Mutating a helical minibinder against a Clostridium DUF6075 family protein

Target, a DUF6075 family protein from Clostridium (possibly one domain of it): MLKLISRETKDRYSKILKEMGVIGEGVLEKNKVAALYIICAKENLWDNRKLLFDLSNQNIKEEGFKLVKGKGNRALVLLAFNLFNSYKDDETDVFSIVQKIDRQDRDIVINAINIIWTAA

Starting binder, 93 residues: SEAKLAEDIAKDVVEEAKKRFPEKIGDNYKKLNRLQQLLAPLIALLMDKDSLSEEAYKFVKKLFANGMNMEFGISKEEAKKAFEEAMKKYGDN

The two are predicted to dock like this:
């Protein structure tokens, strides 16, 4: 059931690696890869990537969550933050977060979890 | 509901793993609970009318086995057997 990652998402990911100064052999931890994938996979999150992620320190920006419009988009941000460092907001666990994600974005969630548990 | 069923399945799979691999899991329940937390939504997203297609079942089984191997060093084949045992109570879904 692994869904193909679009060329657009792959191009965004390559660009954000360049913006972080990650050099070609840069193997980020899977939790960072999963979080960045989510940001790249959704246009609204991609457009706000610098509000959501500190590119210089390679760390999430929790305050950026509040600036994201739409309950579904905010749920994707909470998932990205949770995959990054197990961040939880308002005592909401991963399952509760996923319940709020728009149906059209379900493949993003599946792919992000697959990144966490991919052996290679 | 599918959400409740998915949570029950994830819990049963993790409990079967606890029974089979106590030495490898030890008291590292934080890692195991995390795996359960990711497994439940994965199952819920892949379910259709309270069942998993054969393709979805194989995918979830593979990811669970990868997760158990990565976190605890449990062989993928043994983890798959634990998954299969836990799923027996849910029929051929």
């Amino acid at each position: 059931m692994l869904k193909l990652i679009s060329r657009e998402t792959k191009d965004r990911y390559s660009k954000i690696l360049k913006e972080m100064g990650v050099i070609g052999e840069g193997v980020l931890e899977k939790n960072k890869v999963a979080a960045l994938y989510i940001i790249c996979a959704k246009e609204n999150l991609w457009d706000n990537r610098k509000l959501l992620f500190d590119l210089s320190n390679q760390n999430i920006k929790e305050e950026g969550f509040k600036l994201v419009k739409g309950k579904g988009n905010r749920a994707l941000v909470l998932l990205a933050f949770n995959l990054f460092n197990s961040y939880k907001d308002d005592e909401t666990d991963v399952f509760s977060i996923v319940q709020k994600i728009d149906r059209q974005d379900r493949d993003i969630v599946i792919n992000a979890i697959n990144i966490i548990w991919t052996a290679a | 509901s599918e959400a409740k069923l998915a949570e029950d399945i994830a819990k049963d799979v993790v409990e079967e793993a606890k029974k089979r691999f106590p030495e490898k899991i030890g008291d590292n329940y934080k890692k195991l609970n995390r795996l359960q937390q990711l497994l439940a939504p994965l199952i819920a997203l892949l379910m259709d009318k309270d069942s998993l297609s054969e393709e979805a079942y194989k995918f979830v089984k593979k990811l669970f086995a990868n997760g158990m191997n990565m976190e605890f060093g449990i062989s993928k084949e043994e983890a798959k057997k634990a998954f299969e045992e836990a799923m027996k109570k849910y029929g051929d879904n």

The site was a largely helical, hydrophobic surface. Binder helix 2 lay across target Val94, Phe95, Val98, Val109 and Ile110, helix 3 met Met1, Asn114 and Trp117, and helix 1 touched Phe95. All structures and binding changes here were computed, and none was measured. Each variant was built on the best design so far, the baseline, and compared with it.

Variant 1. With L38A, L46E and L63Q in the binder, predicted affinity fell sharply. The three leucines had covered target Val94 and Trp117, Met1 and Ile110, and Asn114 and Trp117, respectively. No reliable pose emerged, plausibly because so much nonpolar surface was removed at once.

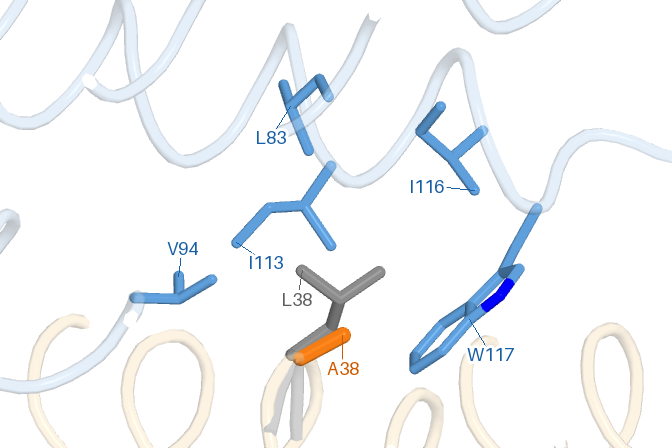
L38A overlaid on the baseline pose near target Val94, Ile113 and Trp117, with the old side chain gray, the new one orange and target residues blue. These views use one predicted model apiece and draw its polar contacts as dashes; the description keeps to bonds found in a majority of the models.

Variant 2. L46E with E55F was predicted to be unfavorable for binding. In helix 2, Glu46 traded leucine's packing on target Met1 and Ile110 for a salt bridge to Lys3. In helix 3, Phe55 lost the Met1 contact that glutamate had made. An exposed ion pair may have been poor compensation for hydrophobic packing.

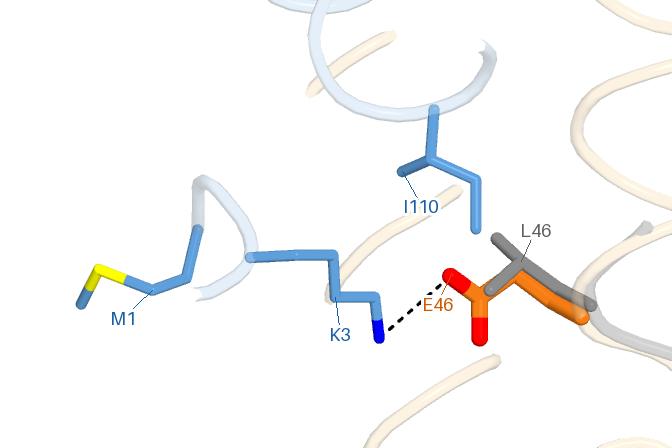
L46E with target Met1, Lys3 and Ile110.

Variant 3. Next to the baseline, the L45W, L46Q, A56L variant was predicted to bind far worse. Binder Trp45 still met target Val98, Arg106 and Val109, but lost Ile110 and the backbone hydrogen bond to Arg106. Neither Gln46 nor Leu56 held a steady contact. The pose shifted, perhaps to accommodate the bulky indole.

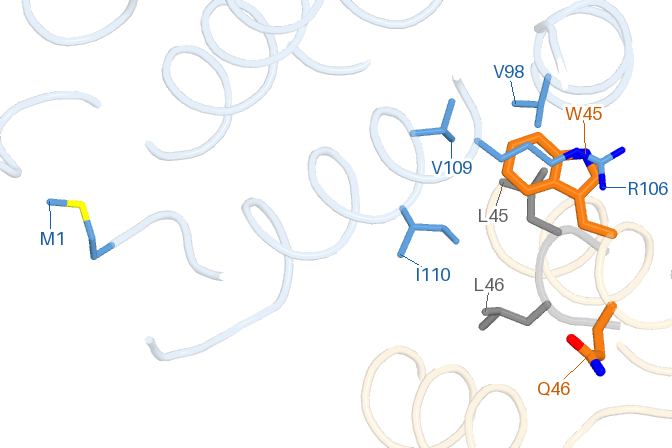
L45W and L46Q with target Met1, Val98, Arg106, Val109 and Ile110.

Variant 4. Adding A40V, A56P and N66K lowered predicted affinity steeply. Binder Asn66 had packed against target Trp117 and hydrogen-bonded to its backbone, whereas the longer lysine bonded to Asn114 and Thr118. Val40 retained the Phe95 contact. Pro56 made no lasting contact and may have distorted helix 3.

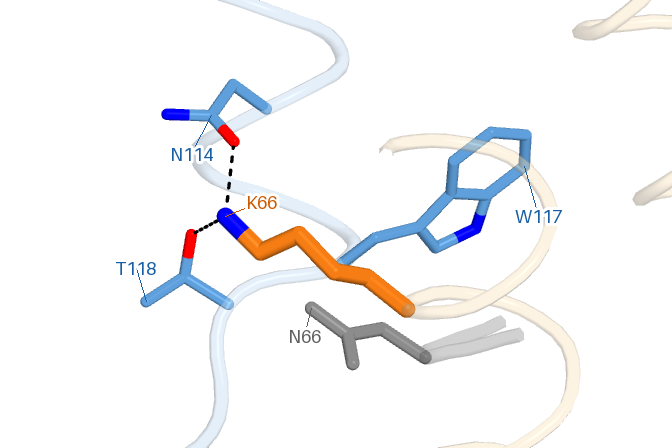
N66K with target Asn114, Trp117 and Thr118.

Variant 5. L46V with G67R was strongly unfavorable for modelled binding. The shorter Val46 reached target Met1 but not Ile110. In helix 3, Arg67 packed on Trp117 and bonded to the Ile116 backbone, but binder Asn66 lost its hydrogen bond to Trp117 and Met70 its packing there. The arginine may have crowded out its neighbors.

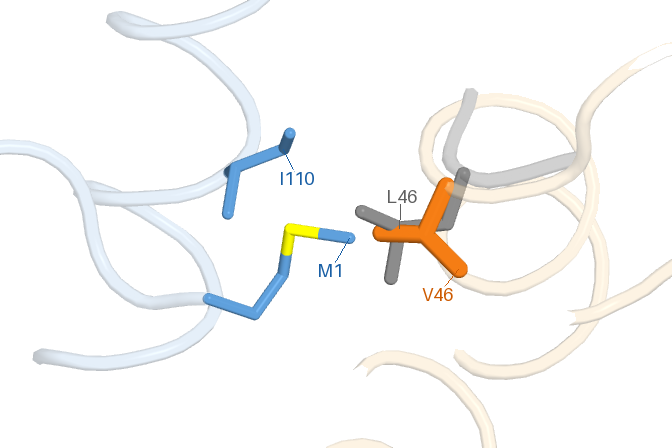
L46V with target Met1 and Ile110.

Variant 6. The L38Q, L42N variant was expected to bind much more weakly than the baseline. These helix 2 leucines had covered target Val94, Trp117 and Ile110. The binder took a different pose, with Gln38 bonding to the Leu28 backbone and Asn42 to Tyr13, suggesting that amides suited the original nonpolar patch poorly.

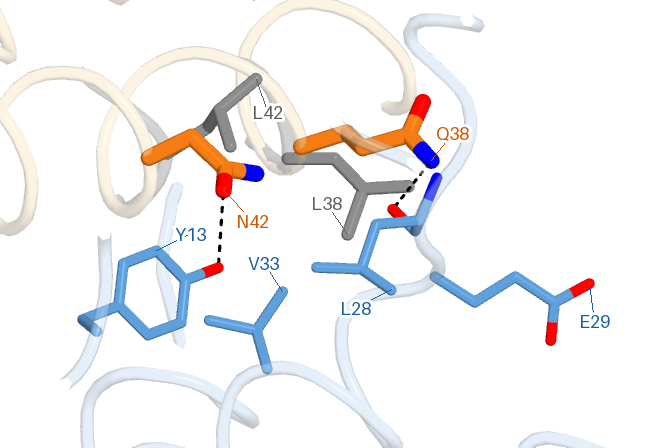
L38Q and L42N near target Tyr13 and Leu28, with the old binder overlaid on the new pose.

Variant 7. With R34K and F59Y, predicted affinity rose. In helix 2, Lys34 kept one hydrogen bond to target Asn82, gave up the one to its backbone and added a salt bridge to Asp89. In helix 3, Tyr59 stayed on Met1 and replaced packing on Leu2, Ile110 and Asn114 with a hydrogen bond to Asn114. Binder Gln37 also gained contacts with Asp93 and Val94. Either new polar pairing could have helped. Both mutations entered the baseline.

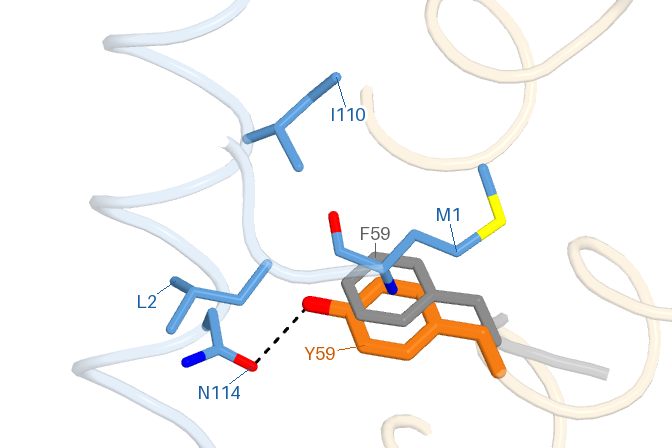
F59Y with target Met1, Leu2, Ile110 and Asn114.

Variant 8. L35I, P41L and G67A together were about neutral for predicted binding. Binder Pro41 had rested on target Phe95 and Val98, whereas leucine reached Leu79, Ile97, Val109 and Ile113. Ile35 kept the Trp117 contact, and Ala67 packed on that ring, which glycine had only grazed. Binder Gln37 and Leu38 lost contacts around Val94, possibly offsetting the gains. The baseline was unchanged.

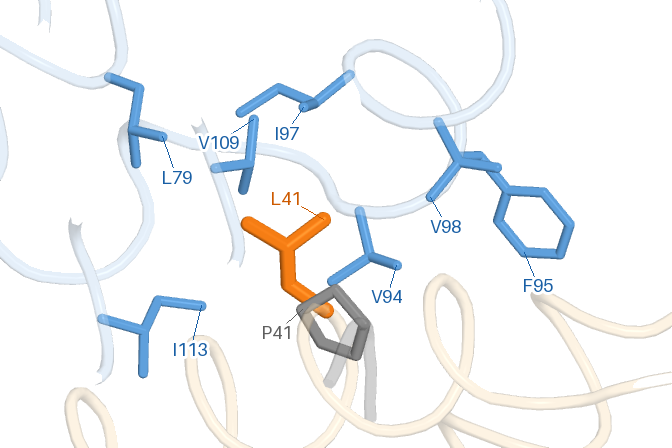
P41L with target Leu79, Phe95, Ile97, Val98, Val109 and Ile113.

Variant 9. Against the baseline, the Y59E, N66R variant bound far worse in the prediction. Binder Glu59 paired with target Lys3, abandoning Met1 and Asn114. Arg66 bonded to Asn114 but left Trp117, as lysine had. Binder Lys34 also lost both polar partners, so the disturbance apparently spread beyond helix 3.

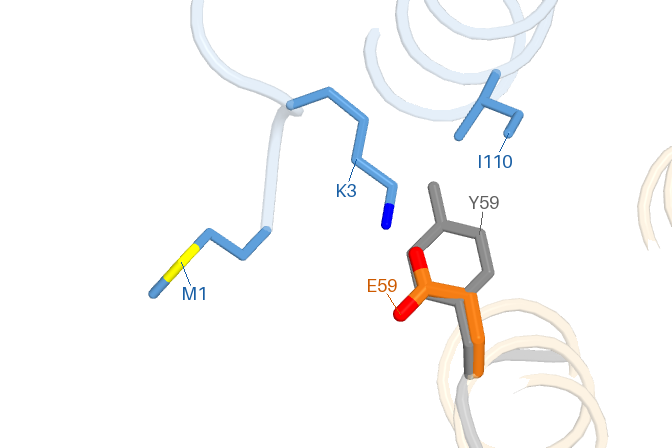
Y59E with target Met1, Lys3 and Ile110, with the old binder overlaid on the new pose.

Variant 10. Introducing L35Y, Q37M and L38N caused a large drop in predicted affinity. Binder Leu35 had packed on target Trp117, Gln37 on Asp93 and Val94, and Leu38 on Val94, Ile113 and Trp117. No dependable pose remained to explain the drop, though replacing Leu38 was a recurring feature of large losses.

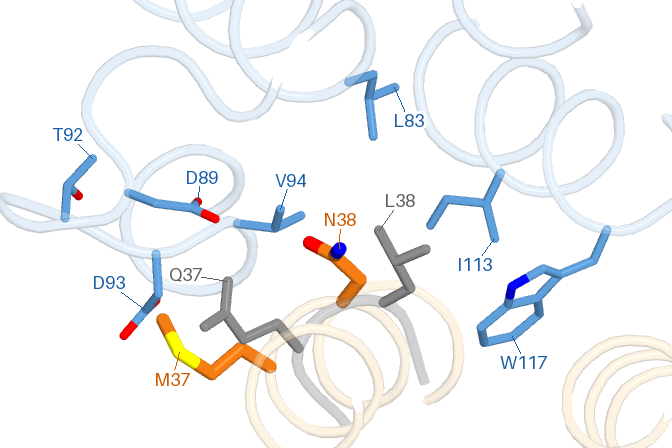
L38N and Q37M overlaid on the baseline pose near target Asp93, Val94, Ile113 and Trp117.

Variant 11. P41L, E55D and G67A were favorable for predicted binding. Binder Leu41 left proline's partners, target Phe95 and Val98, for Ile97, Val109 and Ile113, and Ala67 packed on Trp117. Both substitutions also generally favor a helix. Asp55 lost the Met1 contact, and binder Glu7 came close to the like-charged target Asp93. Variant 8 shared P41L and G67A, so keeping Leu35 or adding Asp55 presumably made the difference, though the contacts did not show how. All three mutations were carried forward.

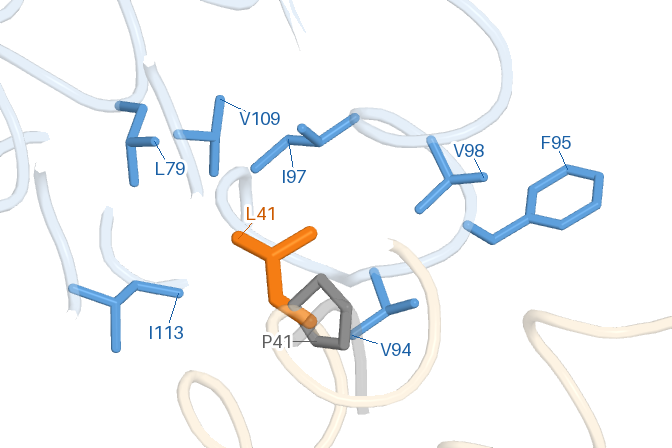
P41L with target Phe95, Ile97, Val98, Val109 and Ile113.

Variant 12. The Y59R, A67K variant was computed to bind far worse than the new baseline. Binder Arg59 only brushed target Asn114, where tyrosine had made a hydrogen bond. Lys67 still touched Trp117, but binder Asn66 lost its hydrogen bond and Met70 its packing there. This echoed G67R and suggested little room for a long side chain.

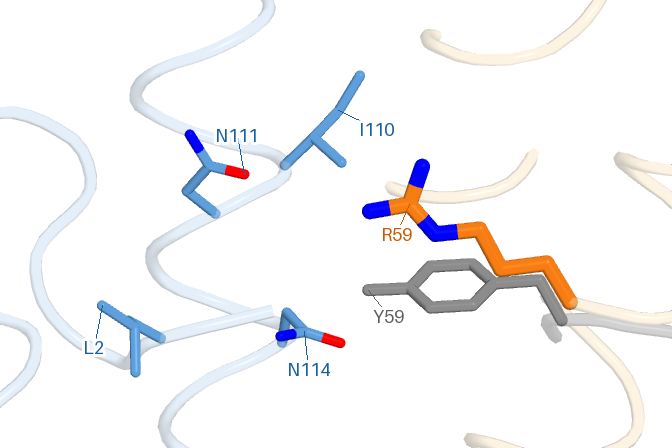
Y59R with target Leu2, Ile110, Asn111 and Asn114.

Variant 13. With L39F, L41F and A67L, predicted affinity dropped heavily, and no credible pose was found. Binder Leu41 had fitted against target Ile97, Val109 and Ile113, while Ala67 and, marginally, Leu39 had touched Trp117. All three replacements were larger and hydrophobic, so overpacking was a plausible cause.

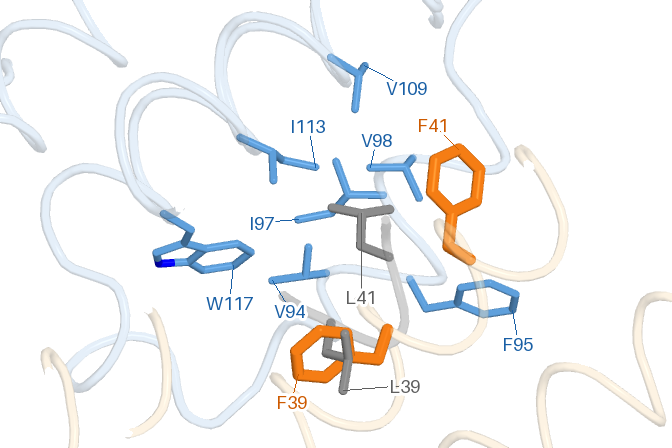
L41F and L39F with target Ile97, Val109, Ile113 and Trp117.

Variant 14. Q37E with A40K was roughly neutral for modelled binding. Both helix 2 positions had made only glancing contact near target Val94. Glu37 now packed on Phe95, and Lys40 had no stable partner. These peripheral positions seemed to tolerate charge, but neither mutation was kept.

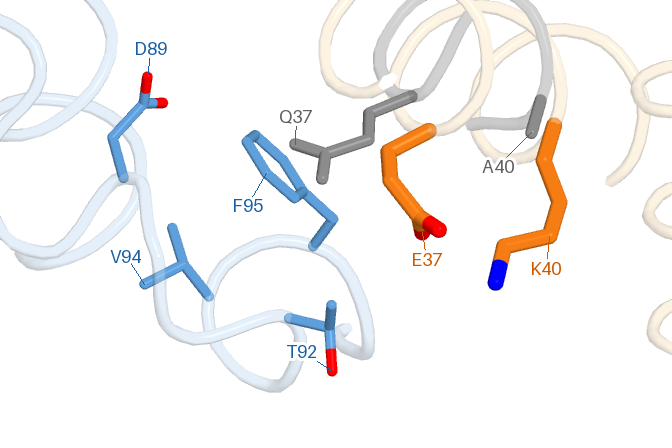
Q37E and A40K with target Asp89, Thr92, Val94 and Phe95.

Variant 15. Compared with the baseline, the A3R, L63I variant was predicted to bind worse. In helix 1, Arg3 kept the contact with target Phe95, added Gln99 and formed a salt bridge to Asp93. Ile63 still packed on Trp117. The contacts did not clearly explain the decline, although binder Leu41 lost Ile97.

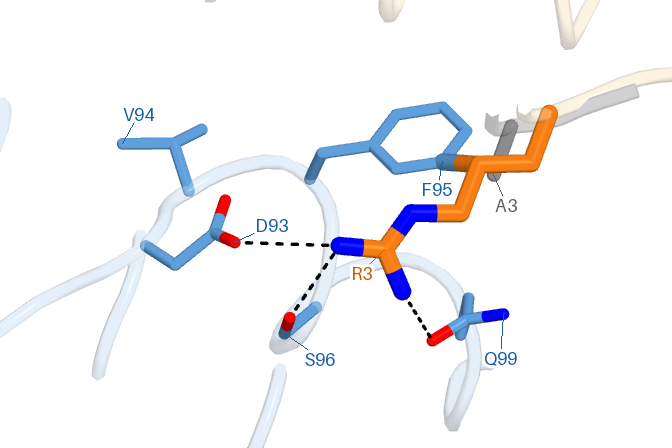
A3R with target Asp93, Phe95 and Gln99.

Variant 16. Putting L38G, L39F and A67L into the binder greatly reduced predicted affinity and left no trustworthy pose. All three positions bordered target Trp117. Glycine removed a packing side chain and could have loosened helix 2, but L39F and A67L had also appeared in variant 13, so the cause could not be assigned.

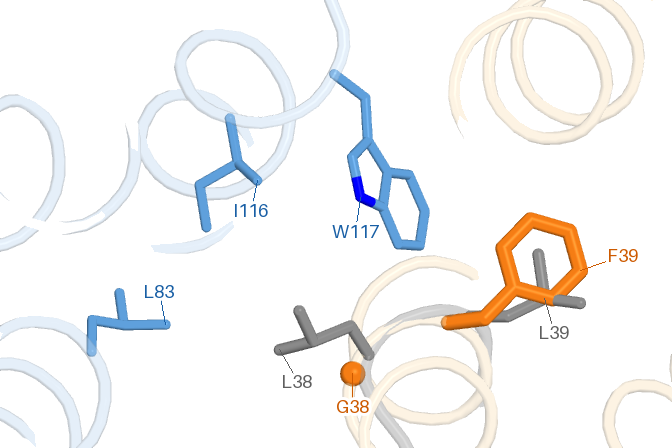
L38G and L39F overlaid on the baseline pose near target Leu83, Ile116 and Trp117.

Variant 11 was the best design overall, carrying R34K, P41L, E55D, F59Y and G67A. It was predicted to bind far better than the start, with a confidently modelled interface.

Final binder: SEAKLAEDIAKDVVEEAKKRFPEKIGDNYKKLNKLQQLLALLIALLMDKDSLSEDAYKYVKKLFANAMNMEFGISKEEAKKAFEEAMKKYGDN

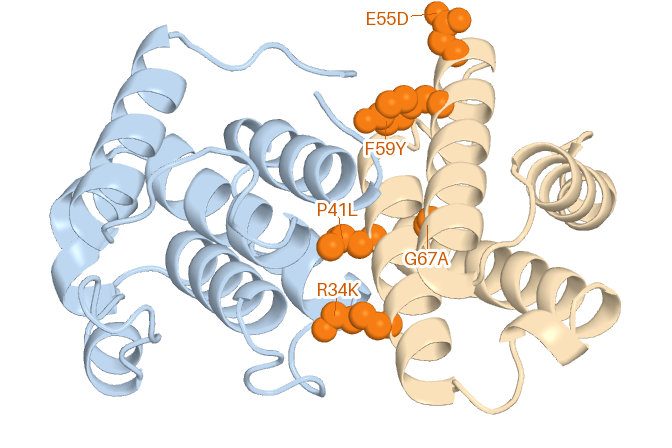
The final complex, with the target pale blue, the binder pale orange and the side chains that differ from the start as orange spheres.

Every variant combined mutations, so single-position preferences remained inferences. The predictions favored a leucine-rich helix 2, with binder positions 41, 42, 45 and 46 covering target Ile97, Val109, Ile110 and Ile113. They also favored enclosing target Trp117 with binder Leu35, Leu38, Leu63, Met70 and a small Ala67, while Asn66 hydrogen-bonded to its backbone. At the edges, the favored design paired binder Lys34 with target Asn82 and Asp89, and binder Tyr59 with target Asn114.

The predictions disfavored variants with polar or smaller residues at binder positions 38, 42 and 46, aromatics at 39, 41 and 45, charges at 59, long basic residues at 66, or large side chains at 67. A new salt bridge did not rescue predicted binding in variants that gave up hydrophobic packing in this core.